Student: Which surface of the target, large ribosomal subunit protein uL6, does this 68-residue minibinder cover?
Target: MSRIGKQPITVPAKVQITINGSSISVKGPKGELSRELPSEVSVVQEGDILTVSRQDDSRVCRQMHGLSRSLVSNMVEGVSQGFQRKLQLQGVGYRAQVKGKDLVLNVGYSHPVEITPPDGVQFAIEDKGLTIVVTGYNKEVVGNITAKIRAVRPPEPYKGKGIRHENEVVRRKAGKAGKGGKK
Starting binder: ERFYNTAAVLALYDLLVAVLNFPPGMTEEEKEAARQRLRDVFDEKAQYMTPEEAEEMREFIEAIFARN

Co-folded model of the target and the binder:
């Protein structure tokens, strides 16, 4: 058995695949994505299975094969189930809210920071303005906007104030901070 | 496979494809511009990769450049 065909991609019933030459397009309930694939790989649909194959076993073909399979798998998952990331606010008076579709951050600046979602992304708020939920069908876009939001006020090392990823560990500077923090 | 690292790799995909097989008629200036775009974005995204991932990706990029 060839490892080329390992990990075939199961296509959910509500996802439509269009393969036109080197182009693949996936359409599902959450959105539509398309990508141009290099000639070193090919994608074939048989029933509800997508298989990504490579032209040969050269290093370039093996690496593009792995990247292309992961990309196509993410495209299918994104348009069917979607991707979600959460950010958490830490700090007295820090708050996030949604105004229309825009995210509004009050995170210690003299003015609120407004961020417009890119296409295919939605913002939601949980925990009374302390948790930002970012949802979208494009894994790259969700990751990029999530990083942009965190960058507005990254966690600082003393009290951990800022915006962090949900499972991010923020190392605080050690020392005599137990007496009420840095003077 | 962490979401953050996958996003960094996906940001390079189209740039990798663009330099893998240049279309006929592309000038050397255009080819070098495409290579430089990939280098610039890789340098930016490498900070979101583990050192091992970044080195593996760097070696891959150089292998593509040597092929052309």
């Amino acid at each position: 058995m060839s490892r080329i065909g390992k990990q075939p991609i199961t296509v959910p019933a509500k996802v439509q695949i269009t393969i036109n030459g080197s182009s693949i397009s996936v359409k599902g309930p959450k959105g539509e994505l398309s990508r141009e694939l290099p000639s070193e790989v090919s994608v074939v649909q048989e029933g509800d299975i997508l298989t990504v194959s490579r032209q040969d076993d050269s290093r370039v073909c093996r690496q593009m094969h792995g990247l292309s399979r992961s990309l196509v798998s993410n495209m299918v998952e994104g348009v069917s189930q979607g991707f979600q990331r959460k950010l958490q606010l830490q700090g007295v008076g820090y708050r996030a809210q949604v105004k229309g579709k825009d995210l509004v951050l009050n995170v210690g600046y003299s003015h609120p920071v407004e961020i417009t979602p890119p296409d295919g992304v939605q913002f939601a708020i949980e925990d009374k303005g302390l948790t930002i939920v970012v949802t979208g069908y494009n894994k790259e876009v969700v990751g990029n906007i999530t990083a942009k939001i965190r960058a507005v006020r990254p966690p600082e090392p003393y009290k951990g104030k800022g915006i962090r990823h949900e499972n991010e560990v923020v190392r605080r500077k050690a020392g005599k901070a137990g007496k009420g923090g840095k003077k | 496979e962490r979401f953050y690292n996958t996003a960094a790799v996906l940001a390079l995909y189209d740039l990798l494809v663009a330099v893998l097989n240049f279309p006929p008629g592309m000038t050397e200036e255009e080819k070098e511009a495409a290579r430089q775009r990939l280098r610039d974005v890789f340098d930016e995204k490498a900070q979101y990769m583990t050192p091992e991932e970044a080195e593996e990706m760097r070696e891959f990029i150089e292998a593509i450049f040597a092929r052309n």

Tutor: Mainly two helices, one carrying the target's Val60, Met64 and Leu71, the other Lys139 to Ala147, plus neighbouring strands and a loop around Pro38. The structures and binding changes are computed by modelling each variant's interface, not measured. Each round mutates the parent sequence, the best binder so far.

Student: The first round puts glutamine in place of Leu10, asparagine in place of Leu20 and alanine in place of Glu59. The leucines touch the target's Leu71, Pro38 and Glu40; the glutamate pairs with its Arg59. What happens to predicted affinity?

Tutor: It falls. Gln10 still touches Leu71 and Asn20 hydrogen-bonds to Glu40, but the salt bridge disappears. That loss, or making hydrophobic contacts polar, could be responsible.

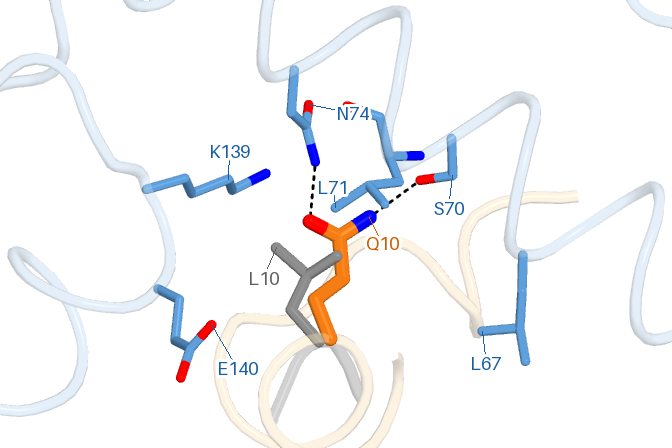
Glutamine in place of Leu10 near the target's Leu71, with the old side chain gray, the new one orange and target residues blue. Throughout, dashed lines are the polar contacts of just the one model drawn; only those that persist from model to model count as bonds in the text.

Student: True or false: aspartate in place of Glu56, which grazes the target's Arg59 and Gln63, costs predicted binding.

Tutor: False; it is retained. Asp56 only brushes Gln63, so this side chain probably contributes little. The parent stays.

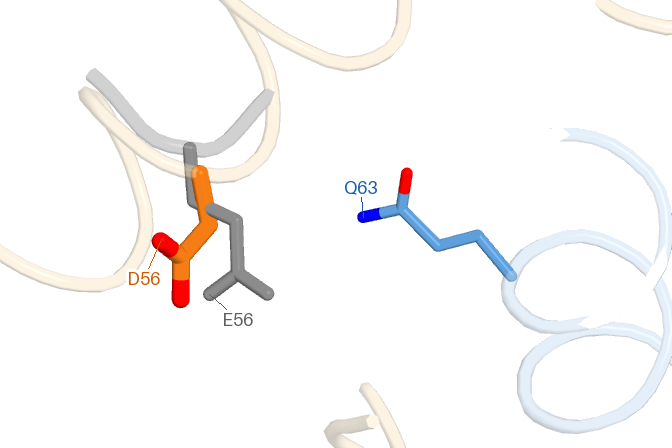
Aspartate in place of Glu56, beside the target's Gln63.

Student: Phe60, in the binder's third helix, rests on the target's Val60, Gln63 and Met64. By your best estimate, does leucine in place of Phe60 strengthen, weaken or preserve binding?

Tutor: It strengthens it, by this estimate, and joins the parent sequence. Leucine keeps those partners, and the backbone of the binder's Glu56 gains a hydrogen bond to Gln63. The smaller side chain may let the helices settle together.

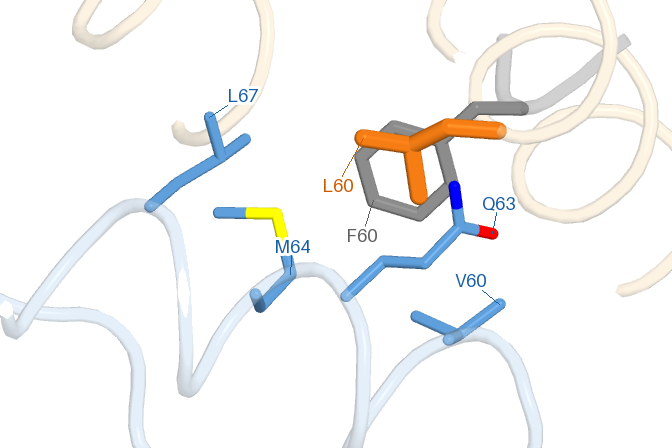
Leucine in place of Phe60, with the target's Val60, Gln63 and Met64.

Student: Next come glutamine in place of Asn5, aspartate in place of Thr6 and serine in place of Ala11. Asn5 has a backbone hydrogen bond to the target's Lys139; the others skim Lys139 and Glu140, respectively. Tell me whether affinity improves.

Tutor: Yes, predicted affinity improves, and all three carry forward. Gln5 has no lasting contact, but Asp6 forms a salt bridge with Lys139 and Ser11 hydrogen-bonds to the target's Asn144. These polar matches plausibly help, though neither is tested alone.

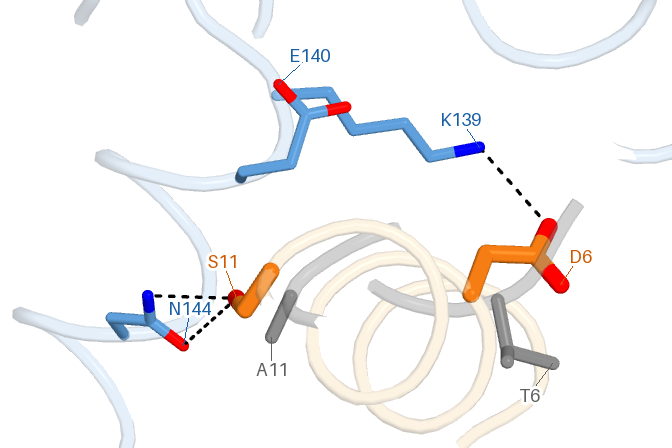
Aspartate in place of Thr6 and serine in place of Ala11, near the target's Lys139, Glu140 and Asn144.

Student: Take glutamate in place of Ala7, lysine in place of Tyr48 and phenylalanine in place of Leu60. The old residues lie against the target's Glu140, Ala147, and Val60 with Gln63, respectively. Is this expected to enhance or reduce affinity?

Tutor: It is expected to reduce it sharply. The binder sits differently, with Glu7 and Lys48 disengaged and Phe60 against the target's Gln63, Met64 and Leu67. Repulsion between Glu7 and Glu140 may contribute.

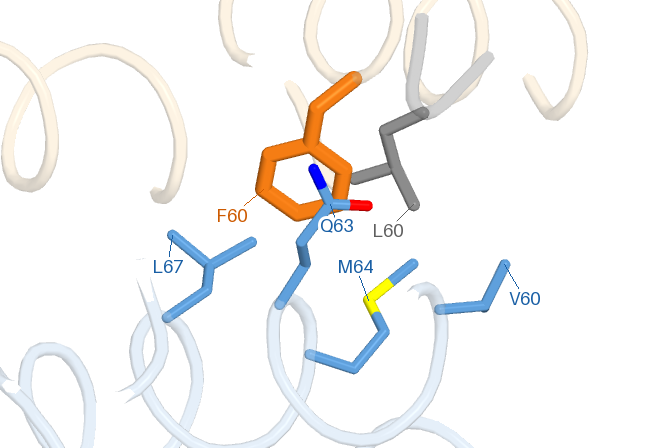
Phenylalanine in place of Leu60, with the target's Val60, Gln63, Met64 and Leu67.

Student: Phe3 nestles among the target's Phe83, Arg85, Lys139, Val142 and Gly143. The binder's Tyr13 covers the target's Leu37, Met64, Leu67 and Leu71 and hydrogen-bonds to Ser68. What do histidine in place of Phe3, leucine in place of Tyr13 and valine in place of Leu60 do?

Tutor: They greatly reduce predicted affinity, leaving no reliable binding arrangement. Shrinking three packed side chains probably leaves gaps, and leucine lacks tyrosine's hydroxyl.

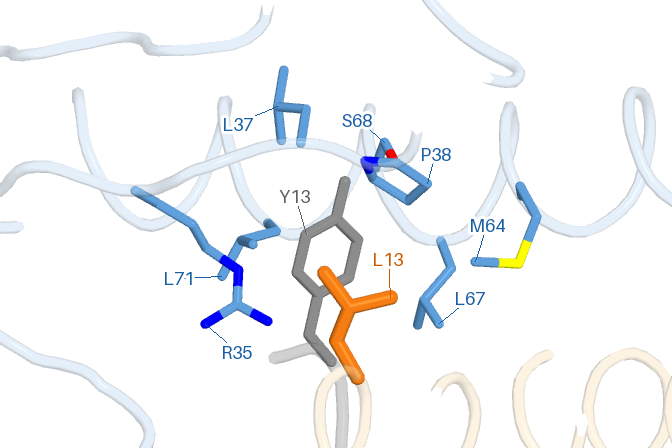
Leucine in place of Tyr13, among the target's Leu37, Met64, Leu67, Ser68 and Leu71.

Student: Leu10 now touches the target's Leu67, Ser70, Leu71 and Glu140, Asp14 pairs with its Arg35, and Ala63 grazes its Val60. True or false: proline in place of Leu10, tryptophan in place of Asp14 and valine in place of Ala63 cost binding.

Tutor: True; the predicted loss is large, and the binder's placement becomes uncertain. Proline may disrupt the first helix, and tryptophan cannot form the salt bridge.

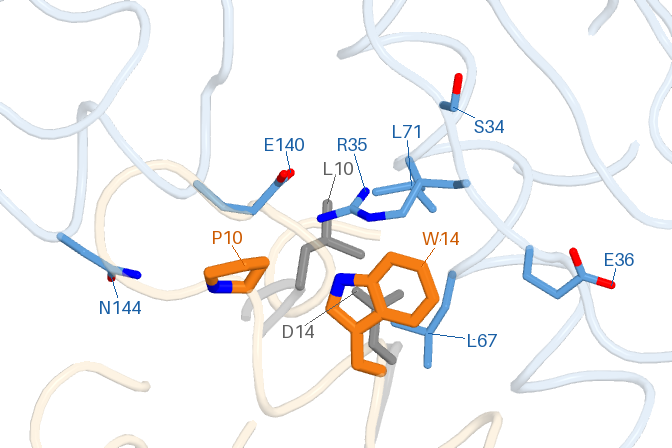
Proline in place of Leu10 and tryptophan in place of Asp14, overlaid on the parent's pose near the target's Arg35 and Leu71.

Student: The binder's Arg67 pairs with the target's Glu40. What is your estimate for lysine in place of Arg67?

Tutor: Binding is preserved, by this estimate. Lysine keeps the salt bridge, so either positive side chain seems adequate. The parent keeps arginine.

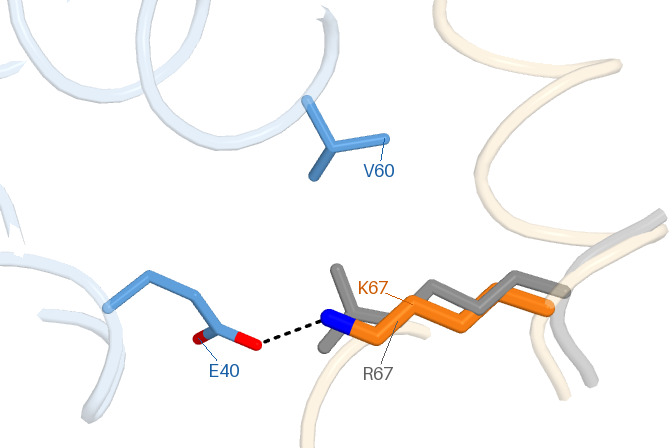
Lysine in place of Arg67, with the target's Glu40 and Val60.

Student: Lys45 hydrogen-bonds to the target's Asn144, Glu59 pairs with its Arg59, and Leu60 meets its Val60 and Gln63. Tell me whether glutamine in place of Lys45, leucine in place of Glu59 and tryptophan in place of Leu60 improve affinity.

Tutor: No, predicted affinity drops steeply, with no dependable docking. Tryptophan may crowd a site that prefers leucine to phenylalanine, but the charge pairing with Arg59 is also removed.

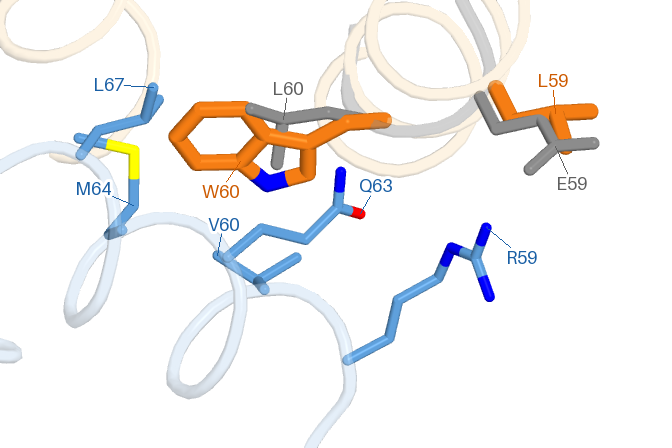
Tryptophan in place of Leu60 and leucine in place of Glu59, overlaid on the parent's pose near the target's Arg59, Val60 and Gln63.

Student: Tyr4 lies on the target's Arg85, Gly143 and Thr146 and hydrogen-bonds to its His165. Are asparagine in place of Tyr4, asparagine in place of Ala7 and isoleucine in place of Tyr13 expected to enhance or reduce affinity?

Tutor: A large reduction is expected. Both asparagines only skim the target, and Ile13 retains just Leu67 and Leu71, without the Ser68 hydrogen bond. The smaller side chains apparently cannot span the tyrosines' surfaces.

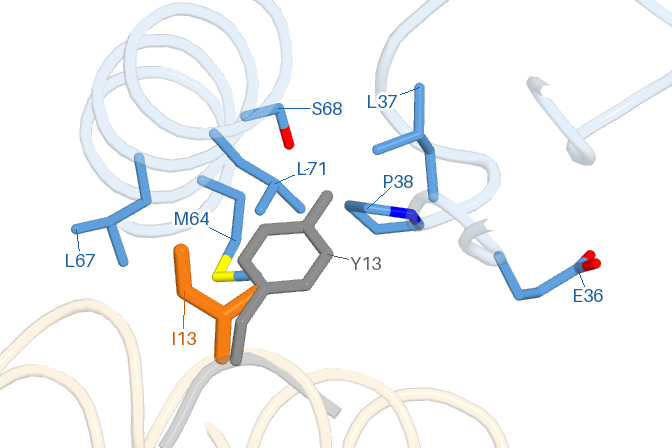
Isoleucine in place of Tyr13, with the target's Leu37, Leu67, Ser68 and Leu71.

Student: What do glutamate in place of Tyr13, glutamine in place of Glu59 and serine in place of Arg67 do? They alter the Ser68 partner and the salt bridges to the target's Arg59 and Glu40.

Tutor: They cut predicted affinity severely, and no convincing complex emerges. Placing a charge among hydrophobic residues while removing both bridges is probably too costly.

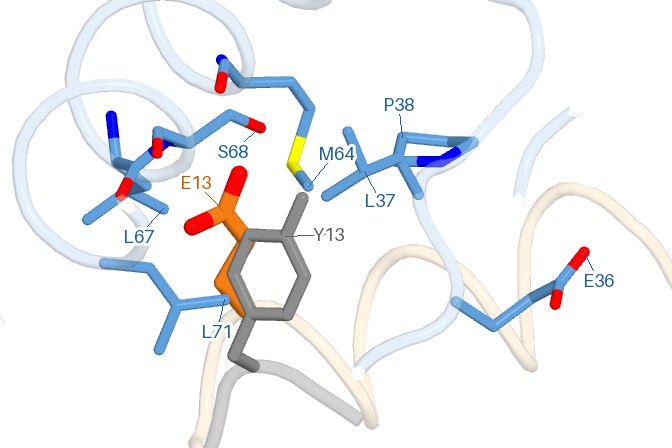
Glutamate in place of Tyr13, overlaid on the parent's pose near the target's Met64, Ser68 and Leu71.

Student: True or false: threonine in place of Val17, which rests on the target's Pro38, costs binding.

Tutor: False; predicted binding holds. Threonine still touches Pro38, presumably because it has valine's shape. Valine stays.

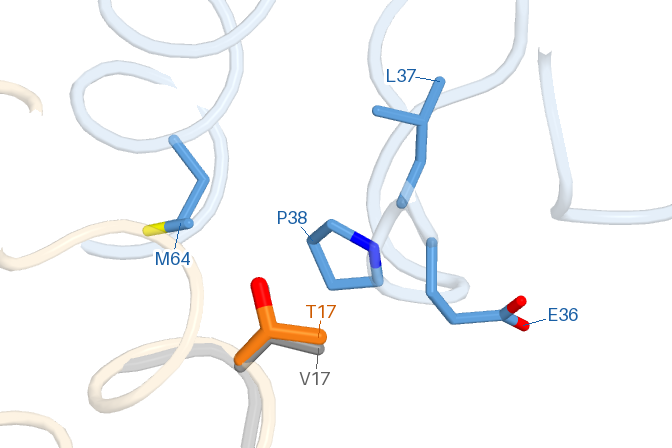
Threonine in place of Val17, beside the target's Pro38.

Student: What is your estimate for methionine in place of Phe3, the ring beside the target's Phe83 and Val142?

Tutor: Binding weakens greatly, by this estimate. Met3 touches only the target's Arg85, and the binder's Tyr4 loses much of its packing. This lone mutation suggests that the ring fills the site and steadies its neighbour, which a flexible hydrophobic chain cannot do.

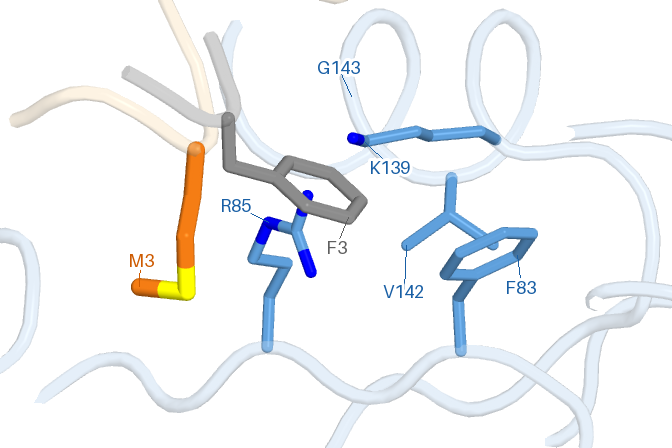
Methionine in place of Phe3, with the target's Phe83, Arg85 and Val142.

Student: Leu20 contacts the target's Pro38, Glu40 and Met64, Tyr4 its His165 patch, and Asp14 its Arg35. Tell me whether alanine in place of Tyr4, glutamate in place of Asp14 and tryptophan in place of Leu20 improve affinity.

Tutor: No, predicted affinity drops. Trp20 additionally reaches the target's Val60 and Cys61 and hydrogen-bonds to Glu40, but Ala4 and Glu14 make no lasting contact. Losses along the first helix may outweigh any gain.

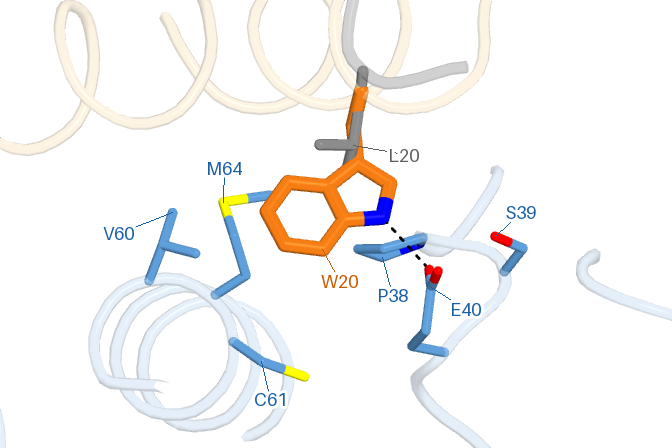
Tryptophan in place of Leu20, with the target's Pro38, Glu40, Val60, Cys61 and Met64.

Student: The binder's Ile64 touches the target's Val60. Is valine in place of Ile64 expected to enhance or reduce affinity?

Tutor: Neither is expected. Valine still reaches Val60, so the extra carbon seems dispensable. The parent is unchanged.

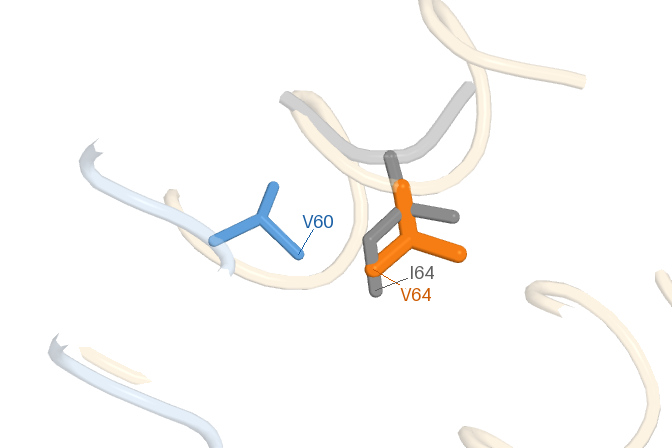
Valine in place of Ile64, against the target's Val60.

Student: What does lysine in place of Ser11, the hydrogen-bond partner of the target's Asn144, do?

Tutor: It reduces predicted affinity. Lys11 gains a salt bridge with the target's Glu140 but gives up Asn144, and the binder's Leu10 loses the target's Leu67 and Ser70. The long side chain may disturb neighbouring packing.

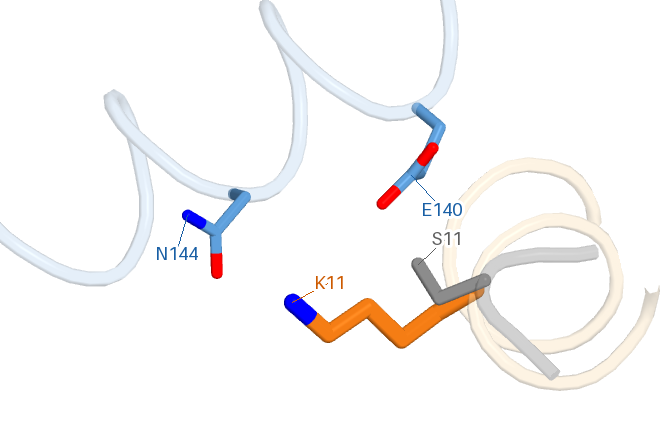
Lysine in place of Ser11, with the target's Glu140 and Asn144.

Student: True or false: glutamate in place of Asp14, by itself, costs binding at the target's Arg35.

Tutor: False; predicted binding is retained, as is the salt bridge. The earlier drop with Glu14 therefore probably involves Ala4 or Trp20. Aspartate stays.

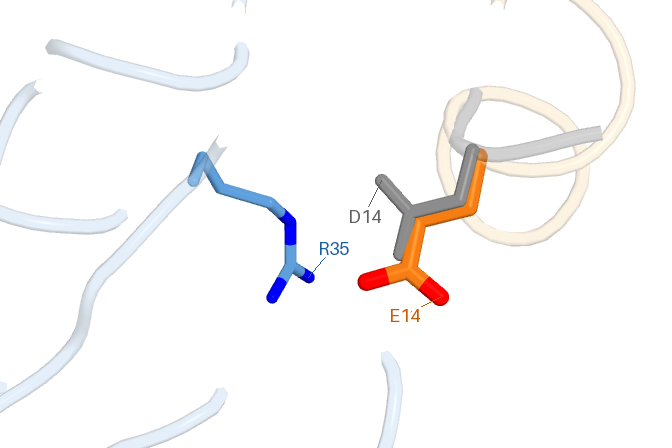
Glutamate in place of Asp14, beside the target's Arg35.

Student: Which design is best overall?

Tutor: The one carrying Gln5, Asp6, Ser11 and Leu60, predicted to bind far better than the start, with a confidently modelled interface.
Final binder: ERFYQDAAVLSLYDLLVAVLNFPPGMTEEEKEAARQRLRDVFDEKAQYMTPEEAEEMRELIEAIFARN

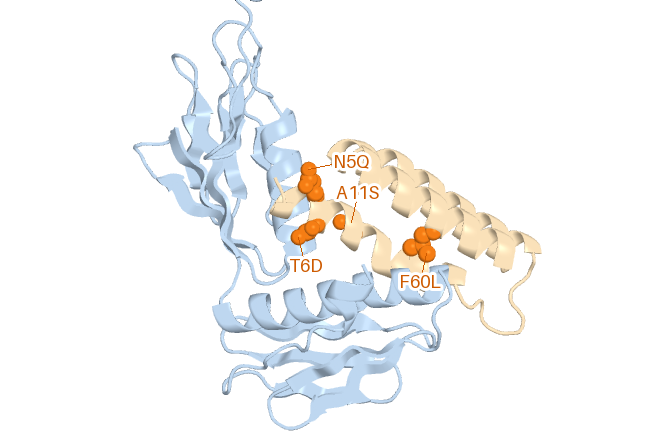
The final complex, with the target pale blue, the binder pale orange and side chains that differ from the start as orange spheres.

Student: What does this target want from a binder?

Tutor: The predictions favor phenylalanine at binder position 3, against the target's Phe83 and Val142. They also support Tyr4, Tyr13 and Leu10, though those change only alongside other mutations. Leucine suits position 60 better than phenylalanine.

Around this packing, they favor acids at binder positions 6, 14 and 59, facing the target's Lys139, Arg35 and Arg59, a positive charge at 67 facing Glu40, and a small hydrogen-bonding residue at 11 facing Asn144. Conservative swaps are tolerated at 14, 17, 56, 64 and 67. The predictions argue against shrinking the first helix's aromatics, putting proline in that helix, or gaining a salt bridge at the expense of nearby packing.